The target is 5-carboxymethyl-2-hydroxymuconate Delta-isomerase from Streptomyces.

Target sequence: MPHLVLEYSGNVRDSFDPTAVLAEVHTALTTAGGFRPQDFKSRAVRLDTYAVGDGSREQSFANLDVRTFAGKSPETKAALAEAALAVLTRAFAQTMSETSCDVSVQVTELDRASYARARSEHA

Starting nanobody, numbered sequentially rather than by an antibody scheme: QVQLVETGGGLVQAGGSLRLSCAASGNTFSIFQSGWFRQAPGKQRELVAAITNNGDIWYADSVKGRFTISRDNTKGSVYLQMNSLKPEDTAVYYCAALVRIGLGIYQAYWGRGTQVTVSS

A model of the two together, with the target as the first chain:
Amino acid sequence: MPHLVLEYSGNVRDSFDPTAVLAEVHTALTTAGGFRPQDFKSRAVRLDTYAVGDGSREQSFANLDVRTFAGKSPETKAALAEAALAVLTRAFAQTMSETSCDVSVQVTELDRASYARARSEHA
Amino acid sequence: QVQLVETGGGLVQAGGSLRLSCAASGNTFSIFQSGWFRQAPGKQRELVAAITNNGDIWYADSVKGRFTISRDNTKGSVYLQMNSLKPEDTAVYYCAALVRIGLGIYQAYWGRGTQVTVSS
């Protein structure tokens, strides 16, 4: 089930392949959270419109939202967030070293009763 | 707070080796991830290698197979073994740490840097 949303301000200085970053995140979360690799649906969005703080100085940010079903322990959720954070801090390392940059990961729990999914398979 | 001090830089001929050390002091047990950056004159700073507190390791493509990062978990010290050095490896090398400073909150710290010069 997990859906991942990586969003980052367009002023980041790093040059990376977003697909490669998401693949590294999938690996980190699989180890920490017991997800199956085939279950991830992930996207990365570079933001053209954003605001950070009071706007008095240039800042950047990156945020990863890990959307997963409720029921994980607090310890498991912390381990997921830290594992993904290690990937993001490497991916945004240049921005973090050269600018004021905030990199964050959150685990958002969903209620199974409010989730619906349909699949197709085409040969 | 964490303080980081690099040693081991210097002048070396191309093809040679150097070993950089990063001594950490202060609340070193809160270090979550450590790494080495470098900055050549006129270029942007780049991450060279990183290691997490659980031993996961990453290298930039430009140094894979030549550089090895390691960590002494008991001391919190971090090392960079640099083999087969090339003139393009000439840079100031900085040790960096990502330190847990609160619940879910991390802060990056950097050392002062050590110069590595590789002559042809």

All structures and binding outcomes described here were computed, and none was measured.

Trial 1, Y106F+A108I, was predicted to be tolerated, with essentially no change in binding. In the binder's CDR3, Tyr106 had packed against the target's Glu82 and Leu85 and hydrogen-bonded to Glu82. Phenylalanine kept the packing without the bond, suggesting that the ring mattered more than the hydroxyl. The new Ile108 grazed the target's Met96, while the binder's Trp110 lost contact with it. The starting design remained the parent.

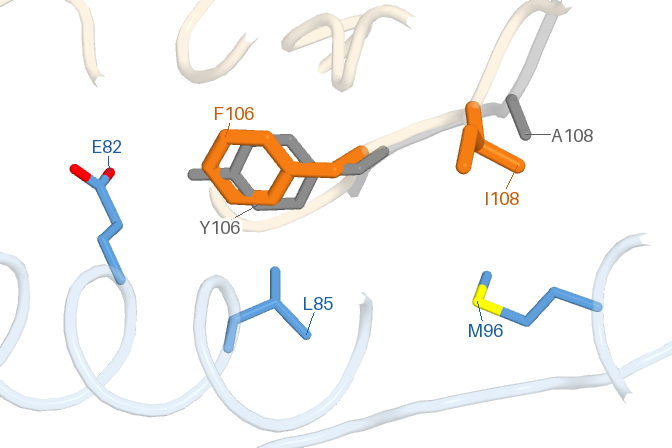
Y106F+A108I beside target Glu82, Leu85 and Met96, with old side chains in gray, new ones in orange and target residues in blue. Each close-up shows one of several predicted models, with close polar atoms joined by dashes; the text goes by what most predictions agree on, which may be fewer bonds.

In trial 2, Y106W was predicted to be severely damaging. The variant could not be placed reliably on the target, so there were no new contacts to inspect. Since tyrosine and phenylalanine had both fitted against the target's Glu82 and Leu85, the larger indole was probably the wrong size or shape.

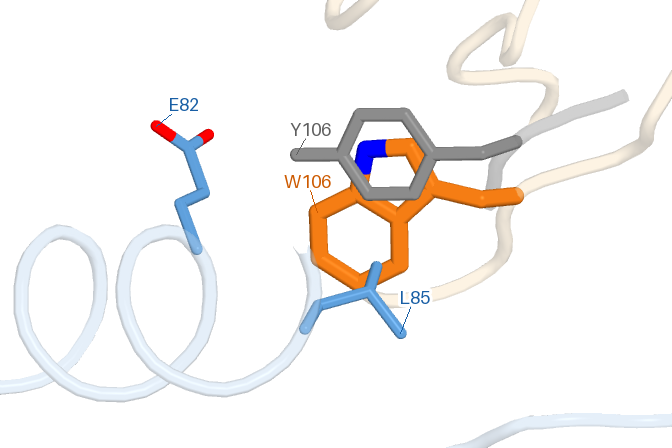
Y106W with target Glu82 and Leu85.

Trial 3 combined W58D+Y106H and was predicted to bind worse, with no dependable binding mode. Trp58, in the binder's CDR2, had lain against the target's Arg90. Aspartate offered a complementary charge but little surface, and histidine put a smaller, more polar ring where the tyrosine had met the target's Leu85. Either could have been responsible.

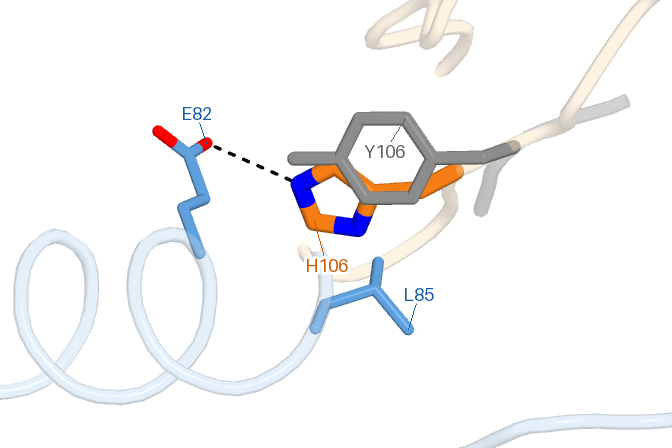
Y106H with target Glu82 and Leu85.

I101T+Y106F+Q107E, in trial 4, was predicted to be advantageous and became the parent. Binder Phe106 again packed on the target's Glu82 and Leu85 without the hydrogen bond, and binder Trp110 again let go of target Met96. CDR3 positions 101 and 107 had no persistent contact with the target before or after. The contacts did not explain the gain, and no single substitution could be credited.

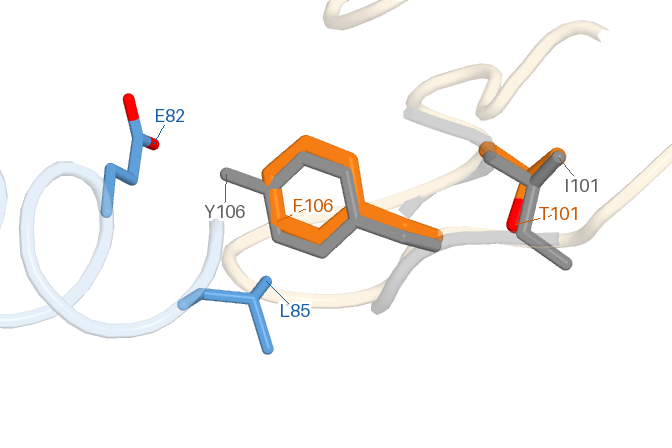
Y106F and I101T with target Glu82 and Leu85.

For trial 5, L98D+R100E+F106Y, the prediction was much worse binding, and the complex was left unresolved. In the parent's CDR3, Leu98 had packed on the target's Thr89 and Arg100 had formed a salt bridge with its Glu82. The substitutions put a charge into the packing contact and turned the salt bridge into a likely repulsion. These seemed more plausible causes than restoring the original tyrosine.

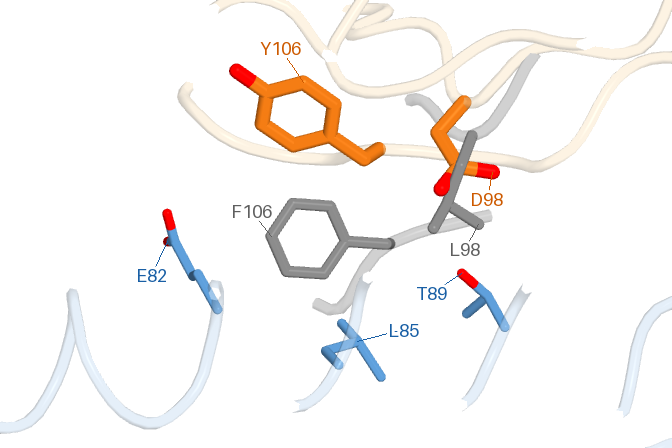
F106Y and L98D laid onto the parent's pose, with target Glu82, Leu85 and Thr89.

W58S alone, in trial 6, was predicted to be highly damaging, and no convincing complex emerged. A tryptophan ring offers a broad, electron-rich face to an arginine, and serine has nothing comparable. The packing of binder Trp58 on target Arg90 therefore appeared to be an important part of the interface.

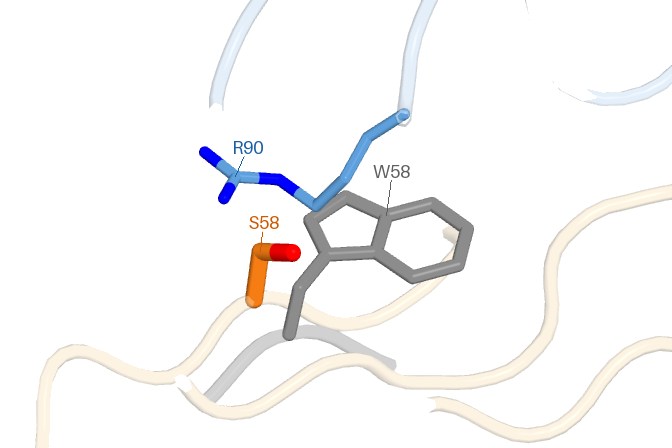
W58S with target Arg90.

Trial 7 introduced F32V+F106R and was predicted to bind far worse, with the binder's position uncertain. Phe32, in CDR1, had rested on the target's Glu82 and Ala86, and valine may have been too short to replace it. Arginine at binder position 106 could in principle have paired with Glu82, but it also took a hydrophobic ring away from the target's Leu85.

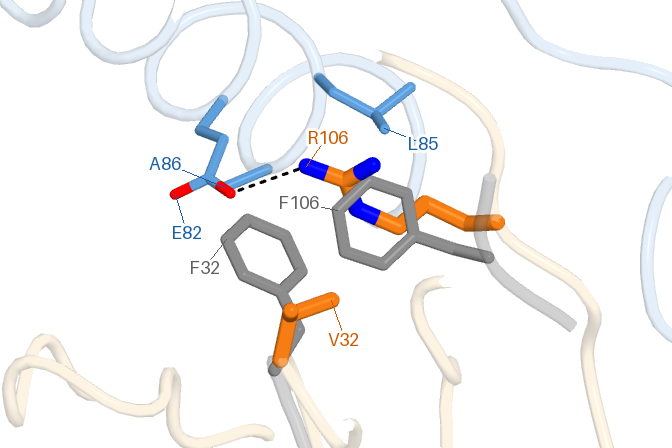
F106R and F32V with target Glu82, Leu85 and Ala86.

In trial 8, F32I+W58N was predicted to be damaging, although the complex stayed defined. Binder Ile32 kept contact with target Glu82 but not Ala86, and the neighbouring Gln33 gained hydrogen bonds to the target's Ala86 backbone and Arg90, also packing on the latter. However, binder Asn58 only brushed Arg90, and framework Leu47 came away from target Ala93. Given trial 6, losing the tryptophan was the likelier cost.

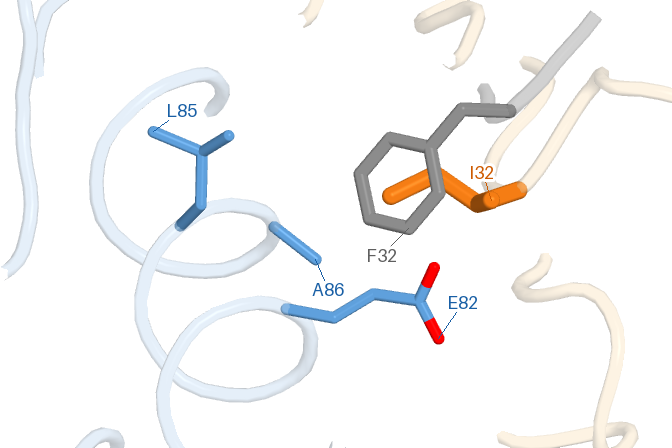
F32I with target Glu82, Leu85 and Ala86.

Much worse binding was predicted for F32H+Q33W+R100H in trial 9, which gave no trustworthy arrangement. Binder Gln33 had hydrogen-bonded to the target's Thr89, a role for which a bulky tryptophan was poorly suited. Histidine, mostly neutral, was an unlikely replacement for the salt bridge from binder Arg100 to target Glu82, and it also made position 32 more polar. These effects could not be separated.

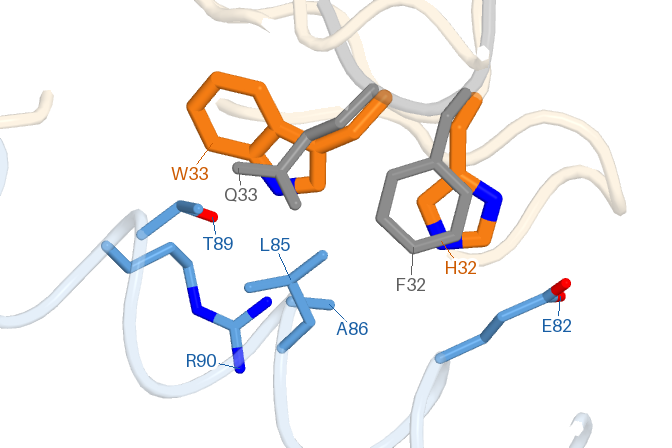
Q33W and F32H with target Glu82, Leu85, Ala86, Thr89 and Arg90.

Trial 10, F32W+W58Y+R100Y, was predicted to be very damaging, and the binder found no settled position. All the new residues were aromatic, but together they enlarged the side chain facing target Glu82 and Ala86, shrank the ring on target Arg90 and removed the charge paired with Glu82. Aromatic character alone was apparently not enough.

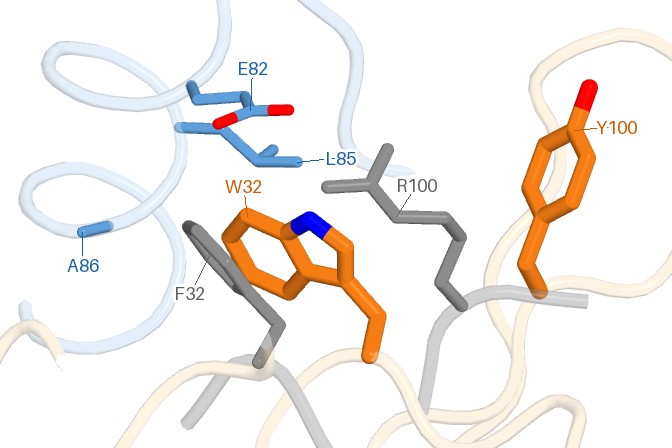
F32W and R100Y with target Glu82, Leu85 and Ala86.

With W58A+L98R+F106I, the binder in trial 11 was predicted to bind far worse and could not be docked with any certainty. The rings that had covered the target's Arg90 and Leu85 were gone, and a long, charged side chain replaced the leucine against its Thr89. Removing binder Trp58 might have sufficed, judging by trial 6.

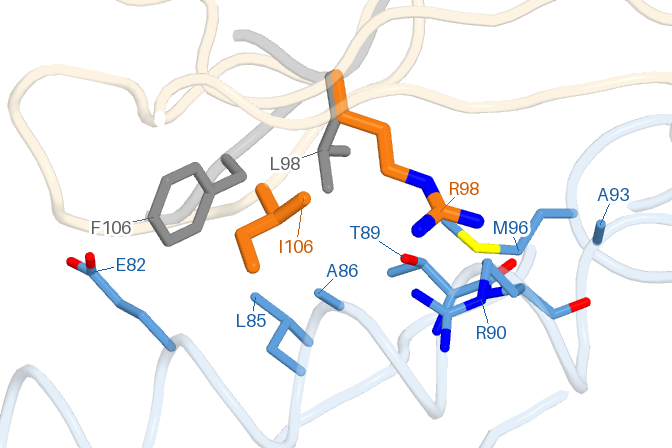
F106I and L98R laid onto the parent's pose, with target residues including Glu82, Leu85, Thr89 and Met96.

Trial 12 made the single substitution L98P, predicted to be severely damaging, again without a well-defined complex. Proline would have given up much of the leucine's reach toward target Thr89. It also lacks a backbone NH and could have distorted the strand entering CDR3, so the cause might have been packing, loop shape or both.

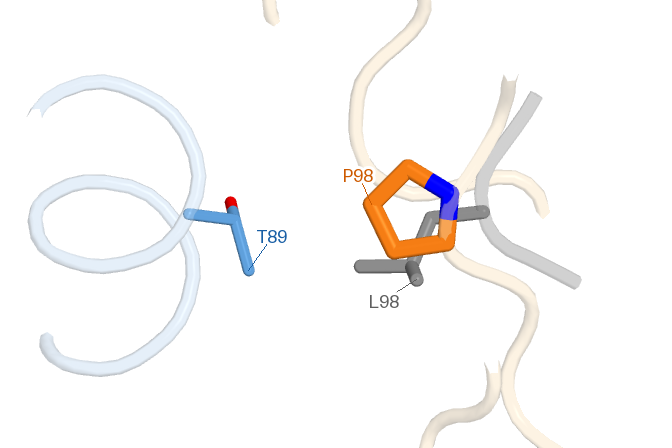
L98P with target Thr89.

A50P, in trial 13, was predicted to bind worse. Ala50 in the binder's CDR2 had packed on target Arg90, whereas proline made only glancing contact, and binder Phe32 lost touch with target Ala86. The rigid residue may have disturbed the strand and shifted how the binder sat on the helix.

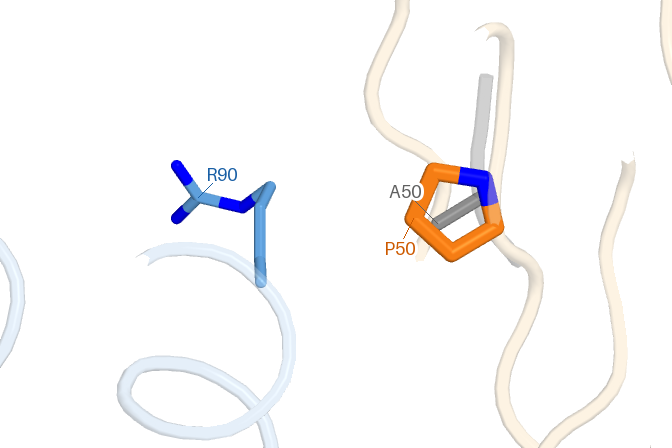
A50P with target Arg90.

In trial 14, F32L was predicted to be advantageous, and it was carried forward. Binder Leu32 still packed on target Glu82 but no longer on Ala86. As in trial 8, binder Gln33 gained hydrogen bonds to the target's Ala86 backbone and Arg90, along with packing on Arg90, but this time Trp58 was intact. A somewhat smaller aliphatic side chain seemed to let the glutamine engage the helix more fully.

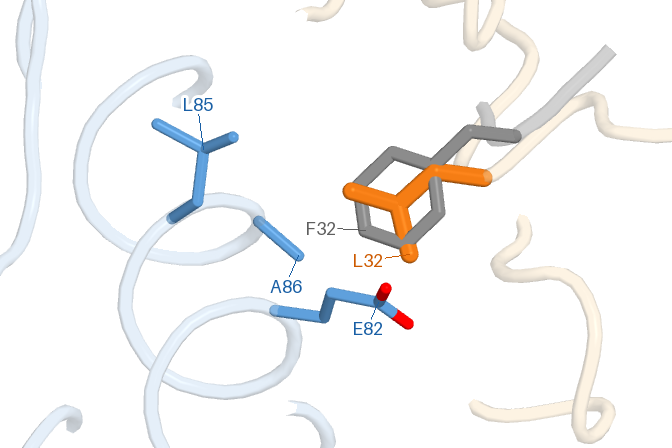
F32L with target Glu82, Leu85 and Ala86.

Better binding was predicted for I105E in trial 15, and this variant became the parent. Neither isoleucine nor glutamate at this CDR3 position made lasting contact with the target, so the interface offered no explanation. Replacing a possibly exposed hydrophobic side chain may have suited the loop.

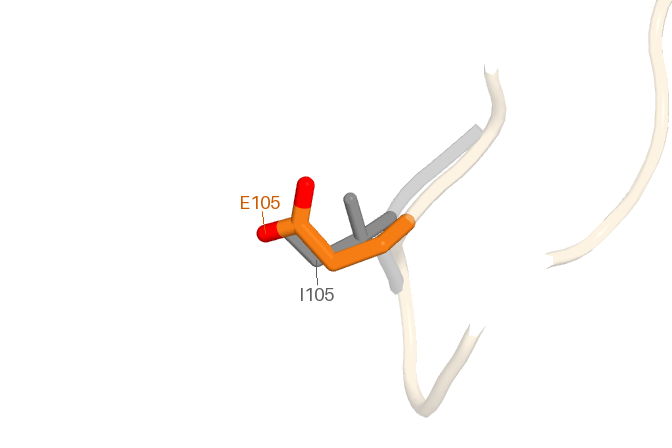
I105E, with no target residue close enough to be drawn.

Trial 16, I57P+A108I, was predicted to bind better, and both substitutions were kept. Binder Ile108 packed on the target's Met96, which alanine had not reached, while Trp110's on-and-off contact with that methionine dropped out. Position 57 in CDR2 stayed clear of the target, although proline could have stiffened the backbone beside Trp58. The new hydrophobic contact was a plausible contributor, but A108I was never tested alone and had been part of a neutral pair in trial 1.

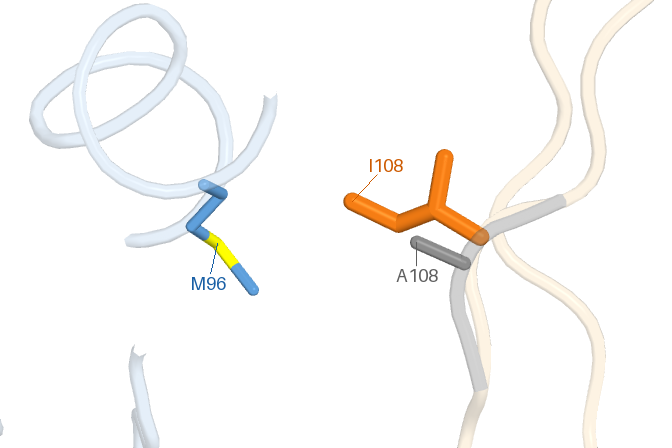
A108I with target Met96.

Q33Y+R100N+F106L, in trial 17, was predicted to be strongly damaging and yielded no credible binding mode. In the parent, Gln33 had hydrogen-bonded to the target's Ala86 backbone, Thr89 and Arg90, which tyrosine was unlikely to reproduce. The variant also gave up the charge that paired with target Glu82 and the ring on target Leu85, so the loss could not be assigned to one position.

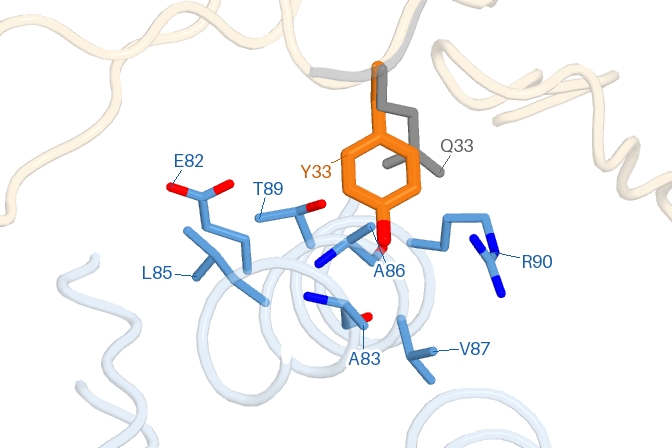
Q33Y laid onto the parent's pose, with target residues including Ala86, Thr89 and Arg90.

In trial 18, A50Q was predicted to bind much worse. Binder Gln50 packed on target Arg90 and even formed a new hydrogen bond to it, but binder Gln33 lost both its bond and its packing with that arginine. The longer side chain apparently competed with an existing partner. Together with A50P, this suggested that position 50 was best left as a small, undemanding residue.

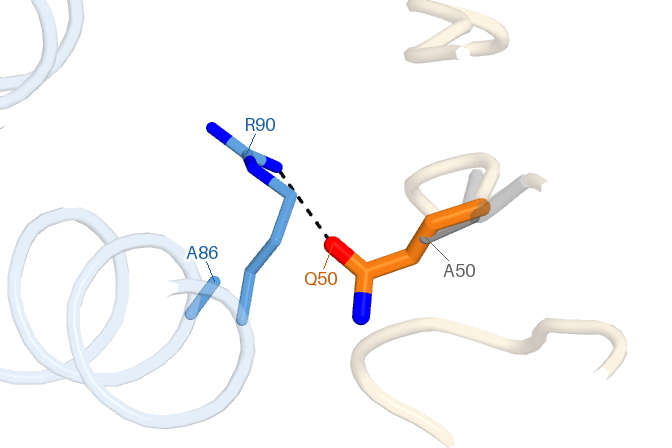
A50Q with target Ala86 and Arg90.

The best design overall came from trial 16. It carried F32L+I57P+I101T+I105E+Y106F+Q107E+A108I and was predicted to bind far better than the starting nanobody, with a well-defined interface.

Final sequence: QVQLVETGGGLVQAGGSLRLSCAASGNTFSILQSGWFRQAPGKQRELVAAITNNGDPWYADSVKGRFTISRDNTKGSVYLQMNSLKPEDTAVYYCAALVRTGLGEFEIYWGRGTQVTVSS

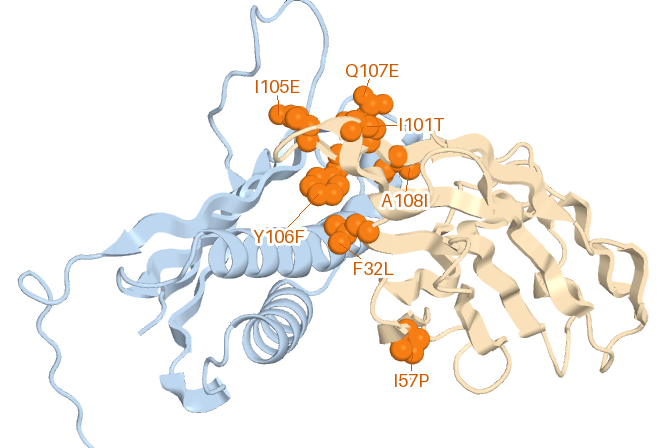
The final complex, with the target in pale blue, the binder in pale orange and side chains that differ from the start as orange spheres.

The predictions favored a binder that followed the target's helical surface from Glu82 to Ser97. Around target Glu82 and Leu85, they favored a positive charge at binder position 100, leucine at 32 and a six-membered aromatic ring at 106, with no need for a hydroxyl. In the middle, target Ala86, Thr89 and Arg90 were served by the hydrogen-bonding amide of binder Gln33, with Leu98 packing on Leu85 and Thr89. Arg90 was also enclosed by the binder's broad Trp58, small Ala50 and hydrophobic Leu47. Farther along, binder Ile108 met target Met96, while the untested framework residues Phe37, Gln44 and Trp110 met target Ala93, Gln94 and Ser97, respectively. Polar residues at binder positions 101, 105 and 107 and proline at 57 accompanied predicted gains without touching the target.

The clearest things to avoid in the binder were tryptophan at 106, a small residue at 58, proline at 50 or 98, and a longer side chain at 50, even one that added a hydrogen bond. Replacing Gln33 or Arg100, or putting a charge at 98, was also disfavored, though only ever tested alongside other substitutions.